# Side-chain requirements of a nanobody interface with the toxin CcdB

The target is the toxin CcdB from Sphingomonadales, possibly a single domain of the full protein. The site considered here consists mainly of strands, bordered by loops and a helix. All structures and outcomes are computed rather than measured, with the effect of each replacement inferred from a predicted complex.

Target sequence: MAQFDVFRLDADTMVVDVQSDFHEGLRSRLTVPVQEVDVAGHRAKTRLNPIVVMNGQNFVVMTEWAASVPDGLLRQPVGSLADHRDVIIGAFDMLLTGF

Starting nanobody: QVQLVESGGGLVQAGGSLRLSCAVSGRTFSVNAVGWFRQAPGKEREFVAGIALRGGTTYVADSAKGRFTISRDNAKNSVYLQMDSLKPEDTALYYCAASTIGSIFFLKVERVYDYWGQGTQVTVSS

This is the structural model for those sequences.
């Protein structure tokens, strides 16, 4: 399990683990839903809800829907968004500060 | 440490209505969402409707949209599922469940629900 790993929780639900590996002992991980661009609709392409690419597919990061989930739900990642680290952290900066 | 008790199930003819109740007790301060799920014989359990308790926002599965309404009564620590225009395919064992995760995006995700009731049977005859 690594920061920015992506997990599928059910057929319609995917989340990215955004919690720092420094905090891996907490039994839970802060996660953010990611949705395919055609499902996300009009929320795409903002600082708060950036577009990222995983496995050749475009996703919208739904930053304001962040939630902590137990470690046991985060098994067998389907990909990683580590290459989008700065844009995802910037979305959290926008959420937390407005900048 | 959270207990959930369903009631209100029964036998009803197609087109009829039932109201299910979910009484939530115990350490309720940690409960941030309540969902209703159902399981018909030989099928997987599926999401029906949920409510995020802090904002009161609800989400209803497509199969029940327009027919079922979820609501809450904070004074009684209860959540209700009003089921109208019932069809034989609504026949199932109905469960209420509680989660510490109150985000609307997670209301439909069965795996995030930590506490479950024993279920109440709904049978819709044709």
């Amino acid at each position: 399990m690594a920061q920015f790993d992506v997990f599928r929780l059910d057929a319609d639900t995917m989340v990215v683990d955004v919690q720092s590996d420094f905090h891996e002992g907490l039994r839970s991980r802060l996660t953010v839903p990611v949705q395919e661009v055609d499902v996300a609709g009009h929320r795409a392409k903002t600082r708060l809800n950036p577009i990222v690419v995983m496995n050749g597919q475009n996703f919208v990061v739904m930053t304001e829907w962040a939630a902590s989930v137990p470690d046991g739900l985060l098994r067998q990642p389907v990909g990683s968004l580590a290459d989008h680290r700065d844009v995802i952290i910037g979305a959290f900066d926008m959420l937390l500060t407005g900048f | 440490q959270v207990q959930l008790v369903e009631s209100g199930g029964g036998l009803v003819q197609a087109g009829g209505s039932l109201r299910l109740s979910c009484a939530v007790s115990g350490r309720t301060f940690s409960v941030n969402a309540v969902g209703w799920f159902r399981q018909a014989p030989g099928k997987e359990r599926e999401f029906v409707a949920g409510i995020a308790l802090r904002g009161g926002t609800t989400y209803v599965a497509d199969s029940a949209k327009g027919r079922f309404t979820i609501s809450r009564d904070n004074a009684k620590n209860s959540v209700y599922l009003q089921m109208d225009s019932l069809k034989p395919e609504d026949t199932a064992l109905y469960y209420c469940a509680a989660s510490t995760i109150g985000s609307i995006f997670f209301l439909k995700v069965e795996r995030v629900y930590d506490y479950w009731g024993q279920g109440t049977q709904v049978t819709v005859s044709s």

Residues are numbered sequentially along each chain, without an antibody numbering scheme. On the target, the strands supply Leu9, Asp10, Thr13, Val15, Thr31, Pro33, Gln35 and Ala67 to Pro70. The loops add Asp12, Trp65 and Ala66, and the helix adds Leu73.

The starting nanobody meets this surface through CDR3, its third complementarity-determining loop, where all replacements lie unless otherwise stated. Each design is made from the current lead and compared with it, beginning with the starting sequence.

## 1. Phe105→Leu/Phe106→Arg

Computed binding goes down with Phe105→Leu/Phe106→Arg. In the lead, the binder's Phe105 rests against the target's Thr13, Pro33, Gln35 and Trp65, while Phe106 covers Leu9, Val15, Pro33, Ala67 and Val69. The variant has no reliable placement. A charged arginine probably suits this nonpolar patch poorly, although the smaller leucine may also contribute.

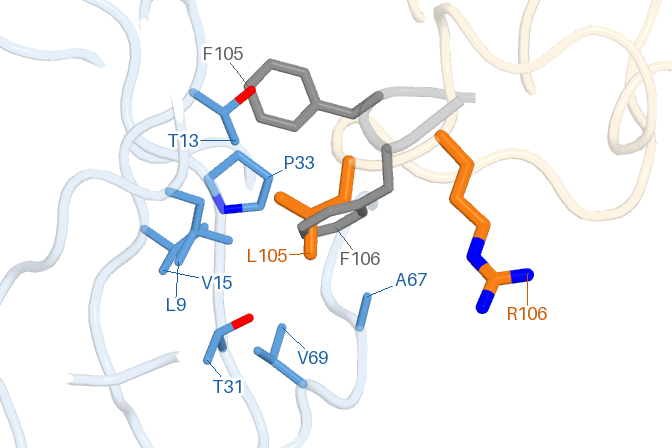
Phe105→Leu/Phe106→Arg near the target's Leu9, Val15, Pro33 and Ala67, with old side chains in gray, new ones in orange and target residues in blue. Each close-up shows one of several predicted models, with close polar atoms joined by dashes; the discussion ignores those that don't recur across predictions.

## 2. Val31→Ile/Leu53→Trp/Lys108→Arg/Val109→Thr

The design carrying Val31→Ile/Leu53→Trp/Lys108→Arg/Val109→Thr ranks lower. The binder's Val31 in CDR1 and Leu53 in CDR2 have no persistent target contact, whereas Lys108 hydrogen-bonds to the target's Thr13 and Val109 lies against it. Reshaping the donor and making the valine polar could disturb that arrangement, but the new binding mode is too uncertain to tell.

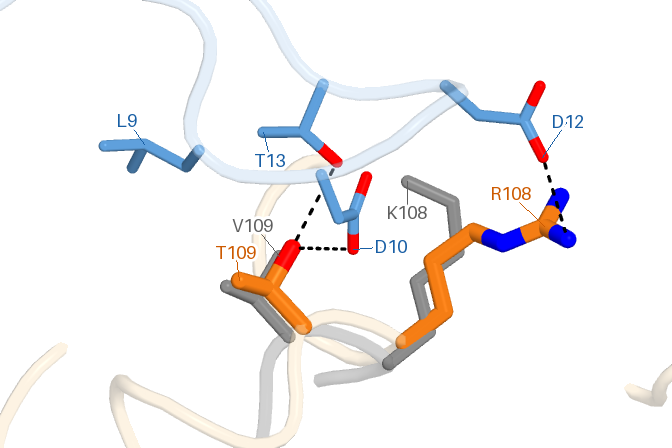
Lys108→Arg/Val109→Thr beside the target's Leu9, Asp10, Asp12 and Thr13.

## 3. Val109→Phe

Val109→Phe is predicted to destabilize the complex. The binder's compact valine fits against the target's Thr13, and with phenylalanine the nanobody no longer settles in a defined position. Both side chains are nonpolar, so size or shape is the likely difficulty.

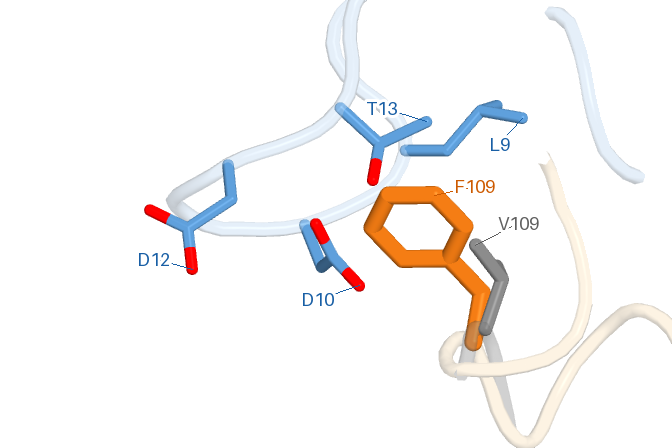
Val109→Phe, laid onto the earlier design's pose, near the target's Leu9, Asp10 and Thr13.

## 4. Phe105→Leu

With Phe105→Leu alone, the modelled interaction gets weaker. The binder's ring spans the target's Thr13, Pro33, Gln35 and Trp65, while the leucine variant cannot be placed with confidence. A flat aromatic face packs well against proline and tryptophan, and a branched aliphatic chain apparently cannot substitute for it.

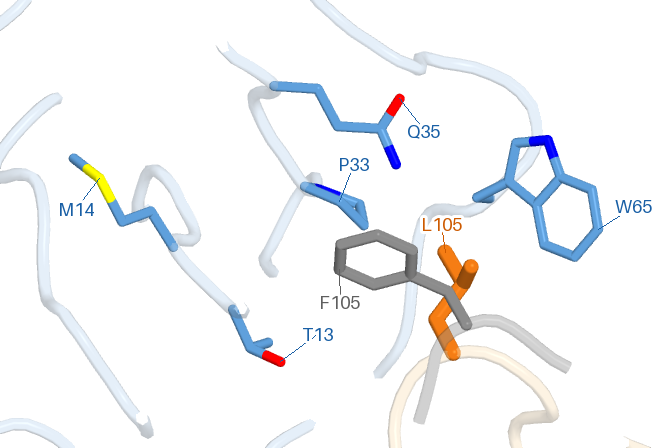
Phe105→Leu with the target's Thr13, Pro33, Gln35 and Trp65.

## 5. Ile101→Phe/Phe105→Arg/Phe106→Arg/Arg111→Glu

Ile101→Phe/Phe105→Arg/Phe106→Arg/Arg111→Glu lowers computed binding. Besides removing both central rings, it alters the binder's Ile101, which touches the target's Val69, and Arg111, which lies on Leu73. No dependable arrangement emerges. The cost of burying arginines on a nonpolar surface is a plausible cause, though the replacements cannot be separated.

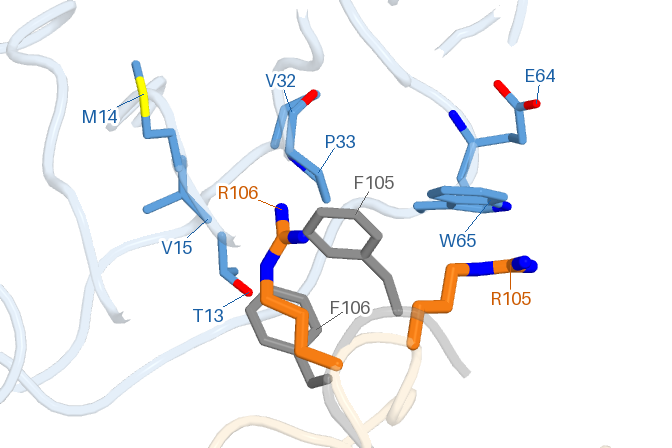
Phe105→Arg/Phe106→Arg, laid onto the earlier design's pose, near the target's Val15, Pro33 and Trp65.

## 6. Arg111→Ile

The ranking is essentially unchanged by Arg111→Ile. The binder's arginine lies on the target's Leu73, whereas isoleucine meets Leu9, and the binder's Phe106 loses touch with Pro33. One nonpolar contact appears to be traded for another, suggesting that the positive charge is dispensable. The starting sequence remains the lead.

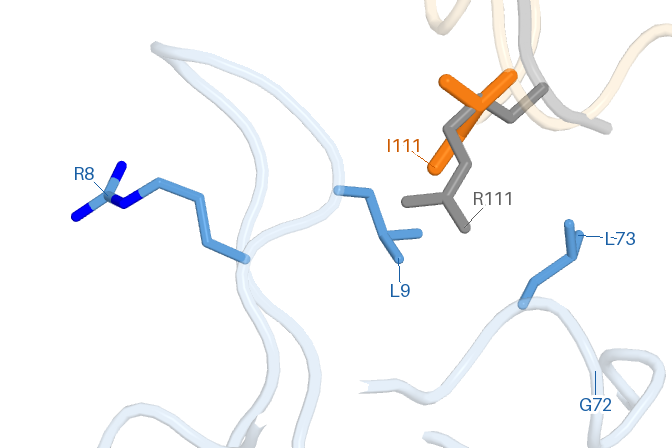
Arg111→Ile among the target's Arg8, Leu9, Gly72 and Leu73.

## 7. Ile101→Leu/Phe106→Met/Lys108→Ser/Val109→Tyr

The modelled interaction weakens with Ile101→Leu/Phe106→Met/Lys108→Ser/Val109→Tyr, and the new contacts are unresolved. Leucine reshapes the side chain on the target's Val69, and flexible methionine replaces the ring over Val15 and Pro33. Serine may be too short to reach Thr13, and tyrosine may crowd it, as phenylalanine seems to in design 3. Any of these could contribute.

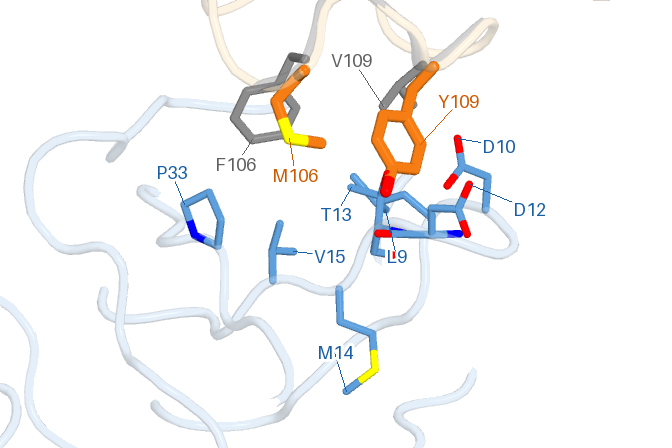
Phe106→Met/Val109→Tyr, laid onto the earlier design's pose, near the target's Leu9, Thr13, Val15 and Pro33.

## 8. Ile101→Val/Arg111→Glu

Ile101→Val/Arg111→Glu ranks below the lead. The original binder residues contact the target's Val69 and Leu73, respectively, and the variant's position is uncertain. Valine removes only a methyl group, while glutamate reverses a charge beside nonpolar residues and not far from the target's Asp10. Glutamate is thus the likelier cause, although it is not tested alone.

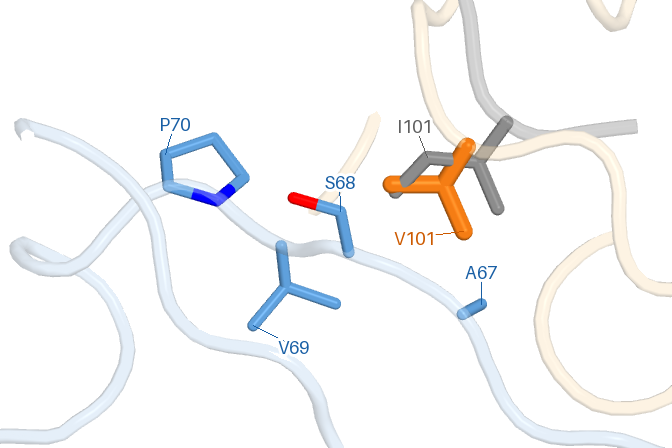
Ile101→Val beside the target's Ala67, Ser68, Val69 and Pro70.

## 9. Ile101→Val/Ile104→Ala/Glu110→Lys/Asp114→Ala

Computed binding goes up with Ile101→Val/Ile104→Ala/Glu110→Lys/Asp114→Ala, and this design becomes the current lead. The binder's Val101 keeps the contact with the target's Val69, adding to the suspicion of glutamate in design 8. Positions 104, 110 and 114 make no lasting target contact before or after, and Phe105 loses its contact with Gln35.

The contacts therefore do not explain the gain. A change in loop shape, or a more positive loop near the target's Asp10 and Asp12, might be responsible, but no single replacement can be credited.

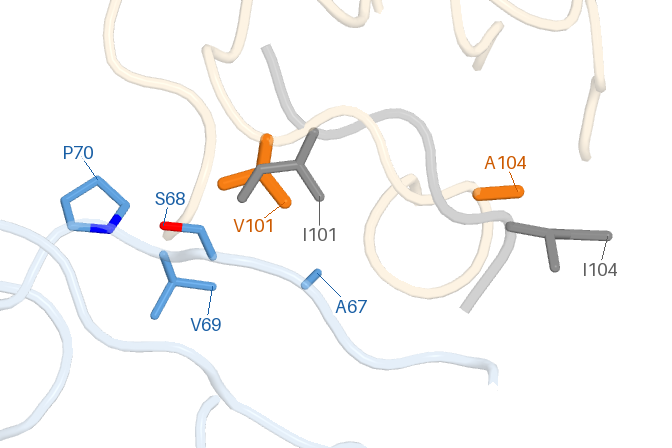
Ile101→Val/Ile104→Ala with the target's Ala67, Ser68, Val69 and Pro70.

## 10. Ser103→Gln

Ser103→Gln makes the modelled interaction much stronger and is carried forward. The binder's serine only grazes the target's Trp65 and Ala67, whereas glutamine packs against both. Its longer chain probably fills a gap, laying methylene groups and a flat amide against the target while retaining a polar end that tolerates solvent.

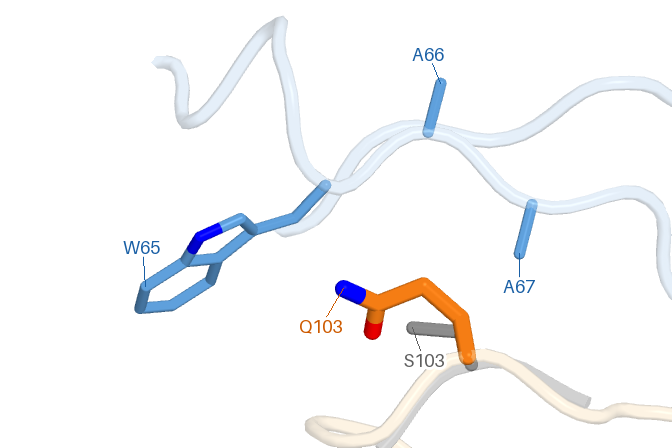
Ser103→Gln beside the target's Trp65, Ala66 and Ala67.

## 11. Phe106→Asn

Computed binding falls sharply with Phe106→Asn. In the current lead, the binder's ring covers the target's Leu9, Val15, Pro33 and Ala67, but the variant has no well-defined binding mode. Asparagine is small and polar, and these side chains offer it no hydrogen-bond partner. This isolated replacement points to Phe106 as a hydrophobic anchor.

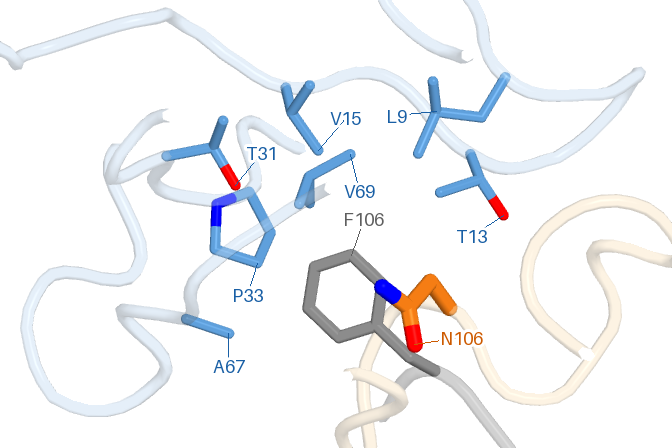
Phe106→Asn among the target's Leu9, Val15, Pro33, Ala67 and Val69.

## 12. Gln103→Ile

The Gln103→Ile design ranks far lower. Isoleucine retains the binder's contact with the target's Ala67 but loses the one with Trp65. Like serine, it is shorter than glutamine, and it also branches near the backbone. Reaching the tryptophan appears to matter more here than hydrophobicity.

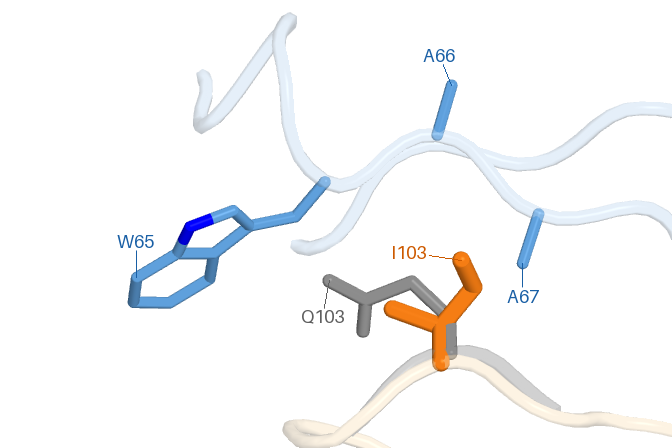
Gln103→Ile with the target's Trp65, Ala66 and Ala67.

## 13. Phe105→Leu/Phe106→Leu

Phe105→Leu/Phe106→Leu is predicted to destabilize the complex greatly. The binder's Leu105 keeps the target's Pro33 and Trp65 but loses Thr13. Leu106 gives up Pro33 and only brushes Leu9, Thr13, Val15, Ala67 and Val69.

Elsewhere, the binder's Gln103 gains a hydrogen bond to the Trp65 backbone, and Lys108 forms a salt bridge with the target's Asp10. These polar additions apparently cannot make up for looser packing at the centre.

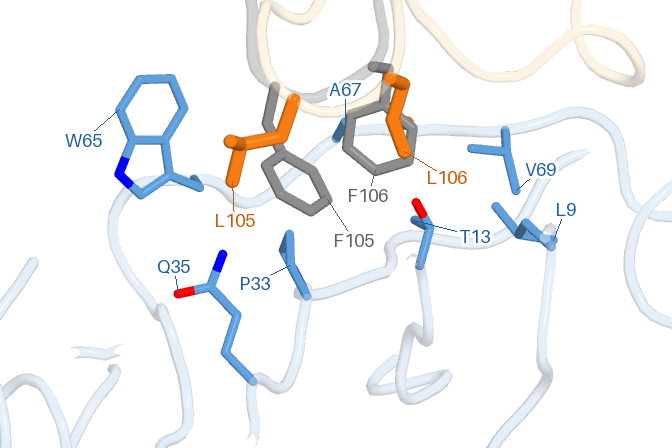
Phe105→Leu/Phe106→Leu near the target's Leu9, Thr13, Pro33, Trp65 and Ala67.

## 14. Thr100→Asp/Val101→Ile/Phe106→Asn/Arg111→Gln

Under Thr100→Asp/Val101→Ile/Phe106→Asn/Arg111→Gln, the modelled interaction gets much weaker. In the lead, the binder's Thr100 skims the target's Pro70 and Val101 meets Val69, while Arg111 now rests on Leu9 and hydrogen-bonds to the Arg8 backbone. The variant cannot be positioned reliably. Asn106 alone produces a large loss in design 11, so little can be learned about the other replacements.

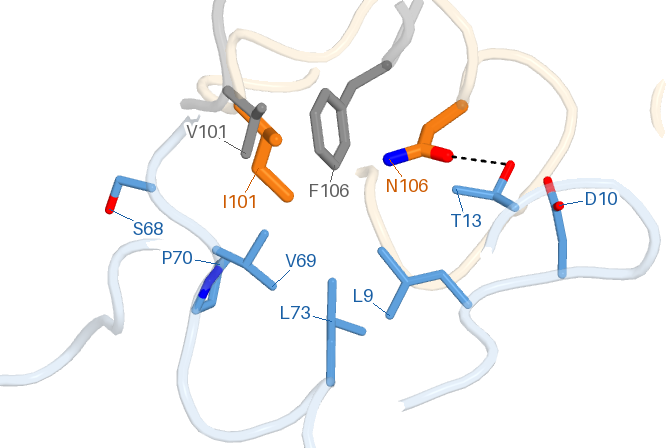
Val101→Ile/Phe106→Asn near the target's Leu9, Thr13, Val69 and Leu73.

## 15. Phe105→Met/Phe106→Asn

Phe105→Met/Phe106→Asn ranks well below the lead, by a large margin. The binder loses the rings that cover the target from Leu9 and Val15 across to Trp65, and no clear arrangement takes their place. Methionine does not rescue the asparagine replacement, but its own effect remains unknown.

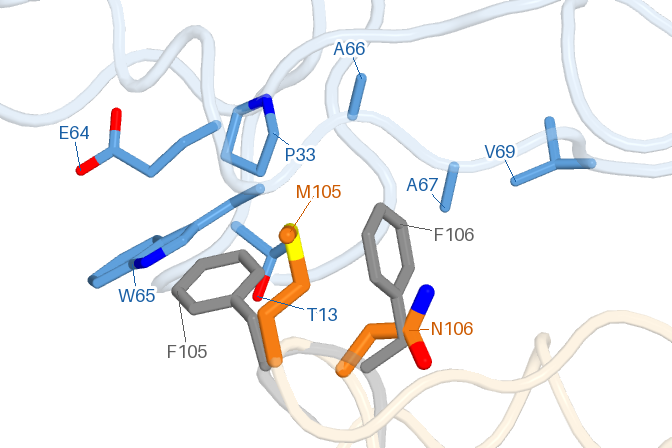
Phe105→Met/Phe106→Asn, laid onto the earlier design's pose, near the target's Thr13, Pro33, Trp65 and Ala67.

## 16. Arg111→Ile/Val112→Leu

Arg111→Ile/Val112→Leu is predicted to stabilize the complex, and both replacements enter the lead. The binder's position 111 gives up the target's Leu9 and the hydrogen bond to the Arg8 backbone, and packs on Leu73 instead. Position 112, which previously held Leu73, now only lightly touches it and Val69.

An aliphatic pair may suit this nonpolar edge better. Arg111→Ile alone is neutral in design 6, but on a different background, so the gain cannot be assigned to either replacement.

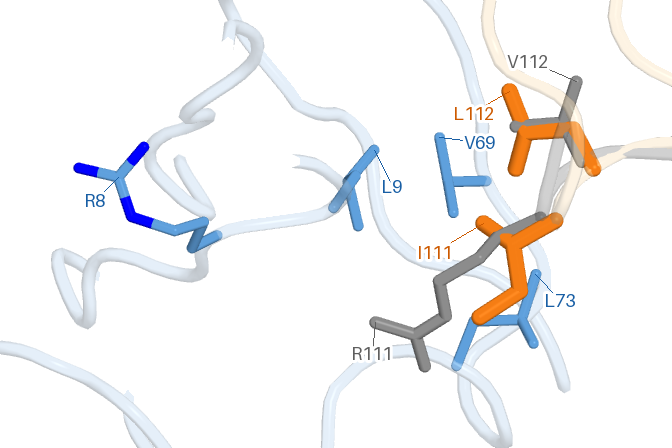
Arg111→Ile/Val112→Leu beside the target's Arg8, Leu9, Val69 and Leu73.

## 17. Thr100→Val/Phe105→Leu/Ile111→Val/Leu112→Phe

Computed binding goes down steeply with Thr100→Val/Phe105→Leu/Ile111→Val/Leu112→Phe, and the variant's placement is doubtful. The binder loses its ring on the target's Thr13, Pro33 and Trp65, a replacement already unfavorable in design 4. The shorter side chain at Leu73, the bulkier one beside it and the change near Pro70 may add to the loss.

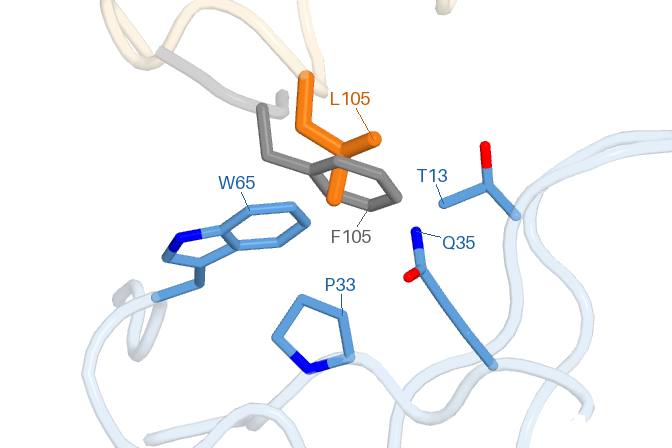
Phe105→Leu against the target's Thr13, Pro33, Gln35 and Trp65.

## 18. Thr100→Ser

Thr100→Ser leaves computed binding about the same. Either binder residue makes only glancing contact with the target's Pro70, so the threonine methyl group probably contributes little. The lead keeps Thr100.

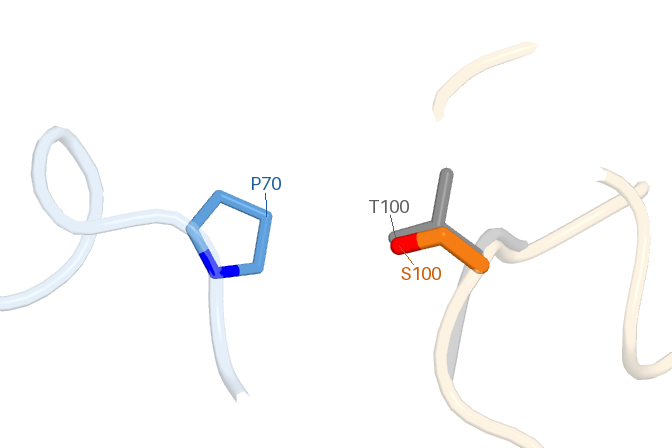
Thr100→Ser next to the target's Pro70.

## The resulting interface and its requirements

The best design overall is design 16, which carries Ile101→Val/Ser103→Gln/Ile104→Ala/Glu110→Lys/Arg111→Ile/Val112→Leu/Asp114→Ala. It ranks far higher than the starting nanobody, although its predicted interface is only moderately confident and actual binding is unknown.

Final nanobody: QVQLVESGGGLVQAGGSLRLSCAVSGRTFSVNAVGWFRQAPGKEREFVAGIALRGGTTYVADSAKGRFTISRDNAKNSVYLQMDSLKPEDTALYYCAASTVGQAFFLKVKILYAYWGQGTQVTVSS

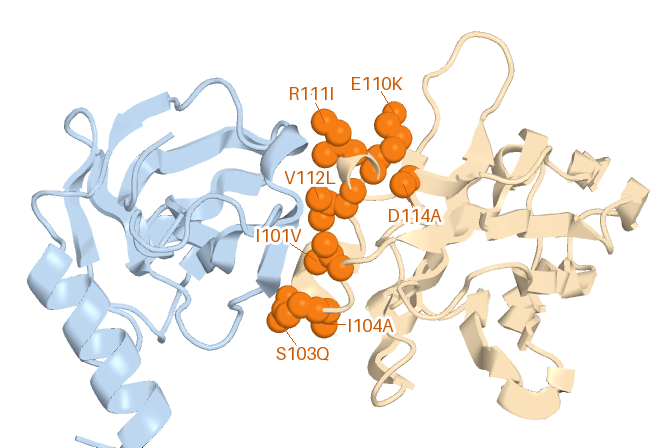
The whole final complex, with the target in pale blue, the binder in pale orange and side chains that differ from the start as orange spheres.

The predictions favor a CDR3 centred on a pair of aromatic rings. The binder's Phe105 lies on the target's Thr13, Pro33 and Trp65, and Phe106 covers Val15, Pro33, Ala67 and Val69. Beside them, position 103 favors a side chain long enough to pack on both Trp65 and Ala67, with glutamine clearly preferred to serine or isoleucine.

Around this core, the predictions favor aliphatic side chains of modest size: Val101 on the target's Val69, Val109 on Leu9 and Thr13, and Ile111 on Leu73, accompanied by Leu112. The binder's Lys108 supplies a hydrogen bond to Thr13, though its importance is never isolated. Position 100 accepts threonine or serine, and the replacements at 104, 110 and 114 are supported only as a group with Val101.

The predictions disfavor smaller, polar or charged substitutes for the central rings, an aromatic residue at 109, a short side chain at 103 and, less certainly, glutamate at 111. Above all, they favor close coverage of the target's nonpolar surface, for which added polar contacts appear to be a poor substitute.